Substitutions in a minibinder against a DUF7344 protein

The target is a DUF7344 domain-containing protein from Halobacteriales.

Target sequence: MSGRTTGLAAWPSTADDADRLFAALGSASRREALAELGRRDDPAEVADLAASLAESTDRPDDADEVAVRLWHIDLPKLADLGLVTVDYGTRVAELTPDGRHAAAVTARHENGQ

Starting binder sequence: MSEEEREREFRREWLEFLIPPGLIYLAARGIKDPKKALRAILEYFPDFKPEERRELFEMLEEALKAQ

All structures here are computer models, and every effect on binding is predicted from them rather than measured.

The starting binder is the first reference. The first variant changes W to T at position 14, in its first helix, where tryptophan rests against target L25, R31, V105 and H109. The predicted effect on binding is strongly unfavorable. The variant cannot be placed reliably on the target, which suggests that threonine is too small and polar for this surface.

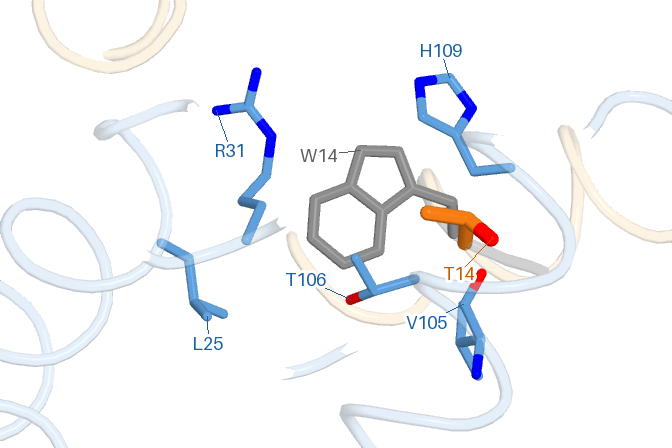
W to T at position 14, overlaid on the reference pose, with the old side chain gray, the new one orange and target L25, R31, V105, T106 and H109 blue. The close-ups each come from a single predicted structure, whose polar contacts are dashed; the text follows the consensus of the predictions, so the two can differ.

The next variant changes Y to K at position 44, in the second helix. The tyrosine hydrogen-bonds to target D19 and lies against D19, F22 and A23. Computationally, this binder compares unfavorably with the reference. No dependable binding arrangement emerges. Lysine could pair with aspartate, but probably cannot replace the ring's packing.

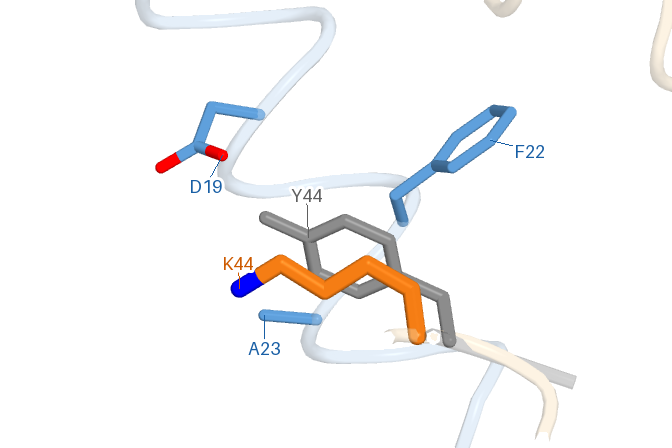
Y to K at position 44, with target D19, F22 and A23.

Changing W to F at position 14 again replaces the tryptophan that meets target L25, R31, V105 and H109. Predicted binding improves, and this variant becomes the reference. The phenylalanine packs only against target H109 in this model, so contacts alone do not explain the gain. The site may prefer an aromatic ring while accommodating a smaller one more easily.

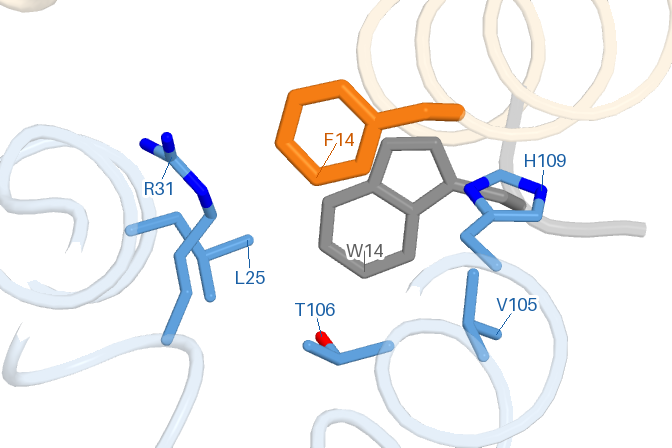
W to F at position 14, with target L25, R31, V105, T106 and H109.

In the loop after the second helix, F to Y at position 45 alters a ring that sits on target F22, L25 and G26. The prediction for binding is strongly unfavorable. The variant has no well-defined placement, possibly because the added hydroxyl is costly to bury in a close-fitting, nonpolar site.

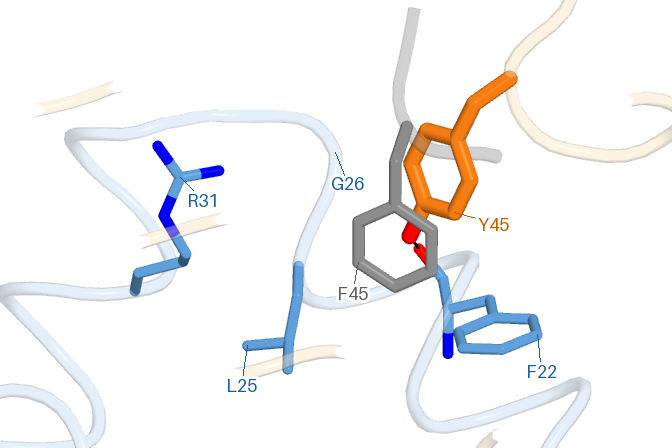
F to Y at position 45, with target F22, L25, G26 and R31.

Substituting F to D at position 10 removes a first-helix ring that only grazes target H109. In the calculations, this binder outperforms the reference and replaces it. The aspartate lies against target R108, and binder R11 now reaches target H109. An acidic side chain plausibly suits the neighboring arginine better than a poorly engaged hydrophobic one.

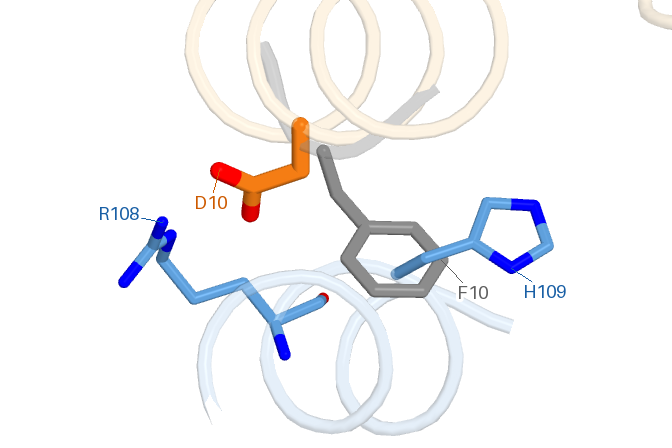
F to D at position 10, with target R108 and H109 and the earlier binder overlaid on the new pose.

The substitution L to G at position 18 removes a first-helix side chain that contacts target F22. It sharply reduces predicted binding. The model finds no convincing docked position. Glycine probably both leaves a hydrophobic gap and loosens the helix.

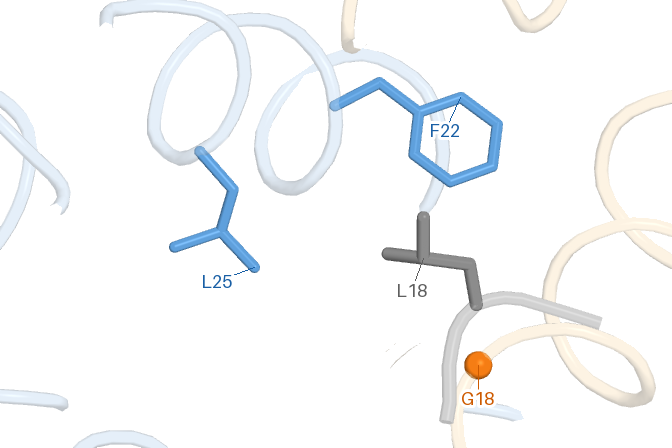
L to G at position 18, overlaid on the reference pose, with target F22 and L25.

One variant combines E to K at position 7 with E to T at position 52. Binder E7 touches target G112, while E52, in the third helix, hydrogen-bonds to target H109 and Q113. The computed effect is favorable, and both substitutions enter the reference. K7 keeps its predecessor's contact, whereas T52 only brushes the former partners. Binder D10 gains a salt bridge to target R108, binder E13 packs against that arginine, and binder F48 meets target H109 as binder R11 leaves it. These shifts may account for the gain, but neither substitution can be credited alone.

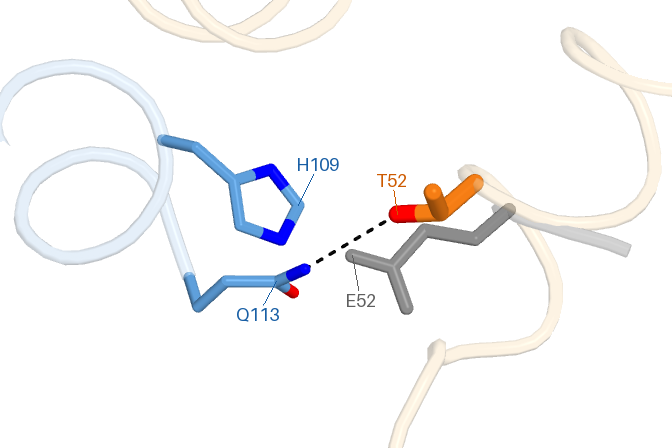
E to T at position 52, with target H109 and Q113.

Another pairs E to A at position 16 with L to F at position 26, two first-helix sites without consistent target contact. Its modelled binding is far poorer than that of the reference. A16 stays clear of the target, while F26 reaches target F22. Among other shifts, binder P21 loses target F22, binder E13 loses its packing against target R108, and binder I24 moves from target T14 to A15. The new ring may disturb the fit, although this variant cannot separate the two substitutions.

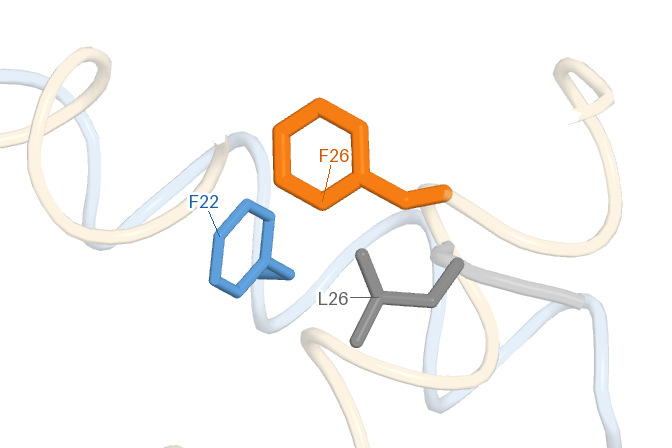
L to F at position 26, with target F22 and the earlier binder overlaid on the new pose.

The next variant carries only E to A at position 16, where the glutamate has no regular target partner. Predicted binding improves, giving a new reference. Alanine makes no lasting contact either, so the benefit may come from its strong preference for helices. The comparison also points to the phenylalanine at position 26 as the cause of the preceding loss.

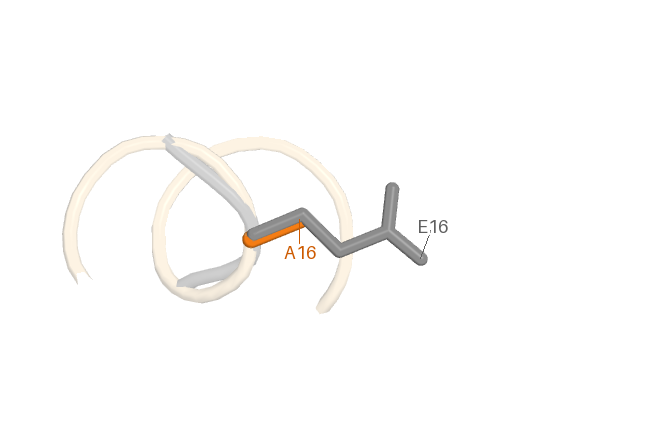
E to A at position 16, with no target residue near enough to draw.

In the second helix, K to R at position 35 exchanges a side chain that does not engage the target. The predicted effect is unfavorable. Arginine also stays off the target, yet binder F48 and K49 lose their contacts with target H109 and Q113, respectively. How the substitution produces these indirect changes is unclear.

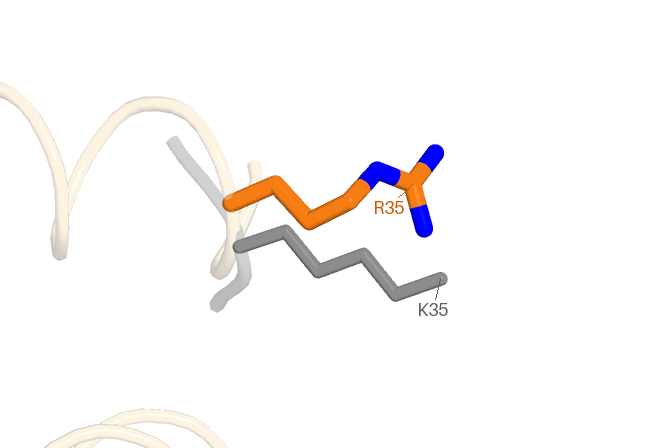
K to R at position 35, with no target residue in drawing range.

Changing F to I at position 17 replaces a first-helix ring nestled among target W11, L25, H101, A102 and V105. Computationally, this binder falls far below the reference. Isoleucine reaches only target V105 and H109. Binder K7 loses target G112, and binder D10 and E13 stop packing against target R108. The shorter, branched side chain probably cannot fill the pocket that seats this helix.

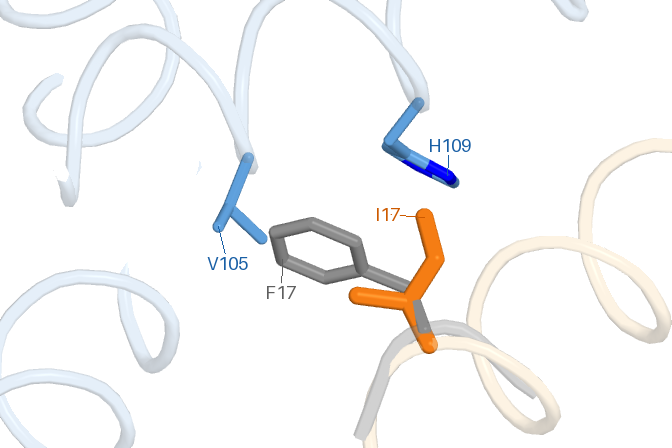
F to I at position 17, with target V105 and H109 and the earlier binder overlaid on the new pose.

The substitution R to E at position 39 reverses a second-helix charge that has no stable target contact. It does essentially nothing to predicted binding, and the reference is retained. Glutamate finds no partner either, suggesting that charge matters little here.

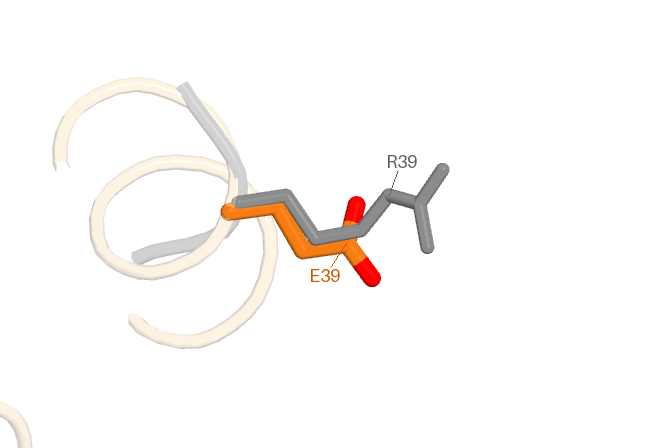
R to E at position 39, with no target residue close enough to show.

With A to G at position 28, the first helix loses a methyl group that lightly touches target A15. The computed effect is strongly unfavorable. Glycine keeps the faint contact, and binder Y25 and I41 gain packing against target D19 and F22. However, binder E13, P21 and F48 lose packing against target R108, A18 and H109, respectively. A more flexible helix may explain such widespread changes.

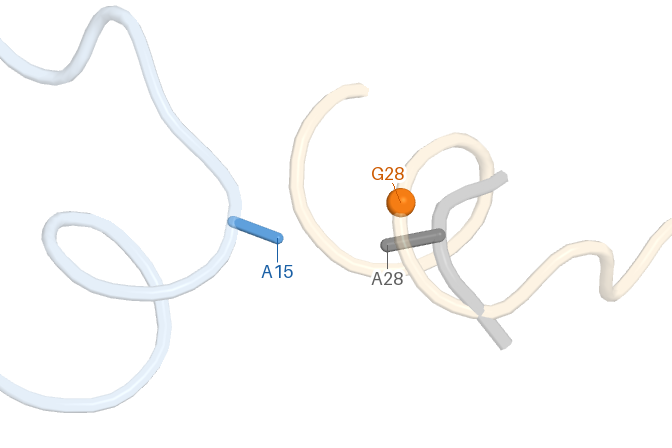
A to G at position 28, with target A15.

In the binder's loop, F to L at position 48 replaces a ring lying against target H109. Modelled binding is weaker than for the reference. Leucine only skims target H109 and Q113, presumably lacking the reach and flat face that suit a histidine ring.

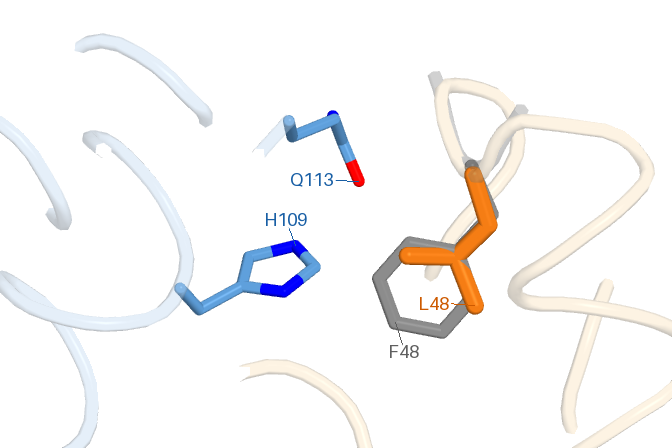
F to L at position 48, with target H109 and Q113.

Changing G to Y at position 22 adds a large side chain where the first helix just brushes target F22. Predicted binding drops steeply. The tyrosine packs against target F22 and binder Y25 gains target D19, but binder F17 loses target L25 and binder K49 loses target Q113. The added bulk may wedge the surfaces out of alignment.

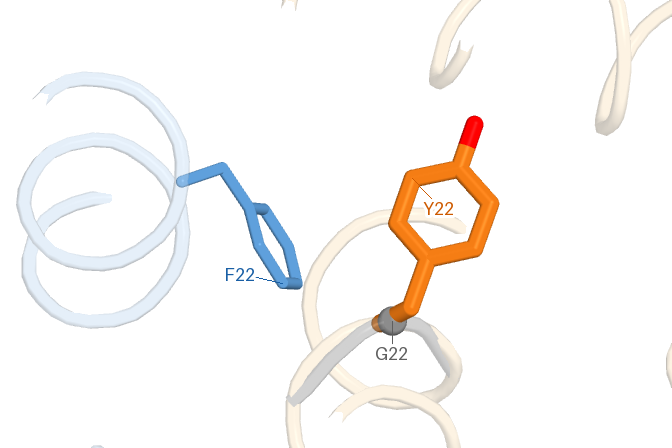
G to Y at binder position 22, with target F22.

The substitution E to Y at position 9 replaces a first-helix glutamate with no persistent target contact. The prediction is unfavorable. Tyrosine makes marginal contact with target R108, while binder E13 stops packing there. Removing a negative charge near this arginine may contribute to the loss.

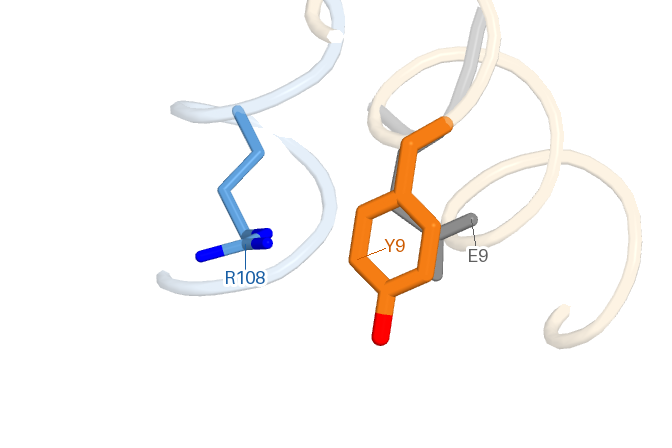
E to Y at position 9, with target R108.

Another variant joins A to G at position 28 with F to Y at position 57. The alanine grazes target A15, and the third-helix phenylalanine has no regular target contact. Computationally, this binder compares unfavorably with the reference. G28 still grazes target A15, and Y57 stays off the target. Binder Y25 and I41 again gain packing, while binder F17, P21 and F48 lose target L25, A18 and H109, respectively. The penalty is milder than with glycine alone, so tyrosine may partly compensate, though the contacts do not show how.

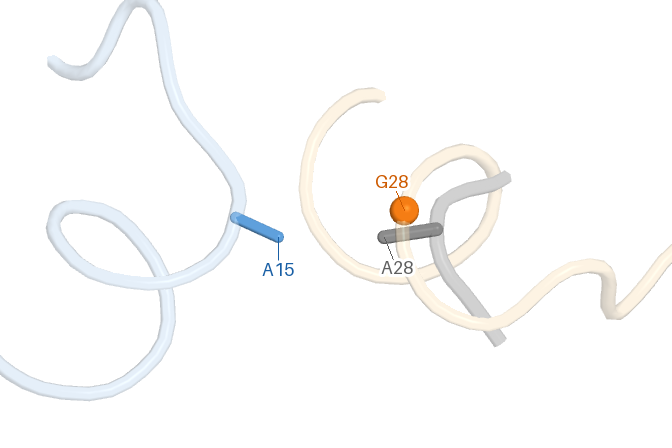
A to G at position 28 in the double variant, with target A15.

The best design is the reference that carries E to K at position 7, F to D at position 10, W to F at position 14, E to A at position 16 and E to T at position 52. It is predicted to bind far better than the starting binder, and its interface is modelled with confidence.

Final sequence: MSEEERKREDRREFLAFLIPPGLIYLAARGIKDPKKALRAILEYFPDFKPETRRELFEMLEEALKAQ

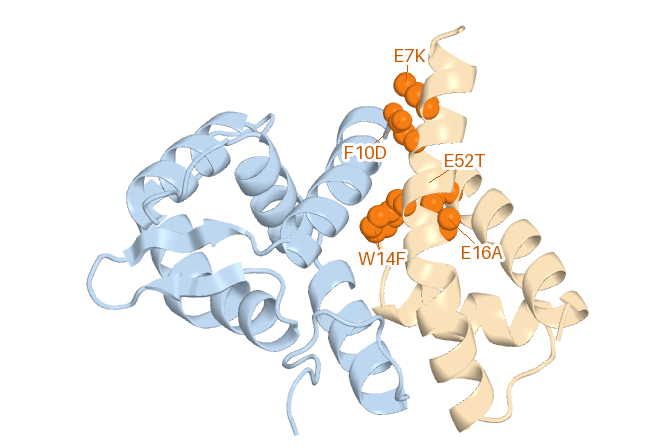
The final complex, with the target pale blue, the binder pale orange and the side chains that differ from the start as orange spheres.

The predictions favor a closely fitted hydrophobic center. Binder F17 fills the site bounded by target W11, L25, H101, A102 and V105. At position 14, facing target V105, T106 and H109, phenylalanine is preferred to tryptophan and far preferred to threonine. Target F22 gathers binder L18, F45 and Y44, the last also hydrogen-bonding to target D19, while binder F48 offers an aromatic face to target H109. Binder P20, P21, I24 and Y25 extend the packing, though no variant tests them.

At the edges, the models favor acidic residues facing the target's arginines: binder D10 and E13 at R108, and the untested binder D47 at R31. Alanine is preferred to glutamate at binder position 16. The predictions argue against glycine at binder positions 18 and 28, aromatic bulk at 9, 22 and 26, a hydroxyl on the ring at 45, arginine at 35, and loss of the rings at 14, 17, 44 and 48.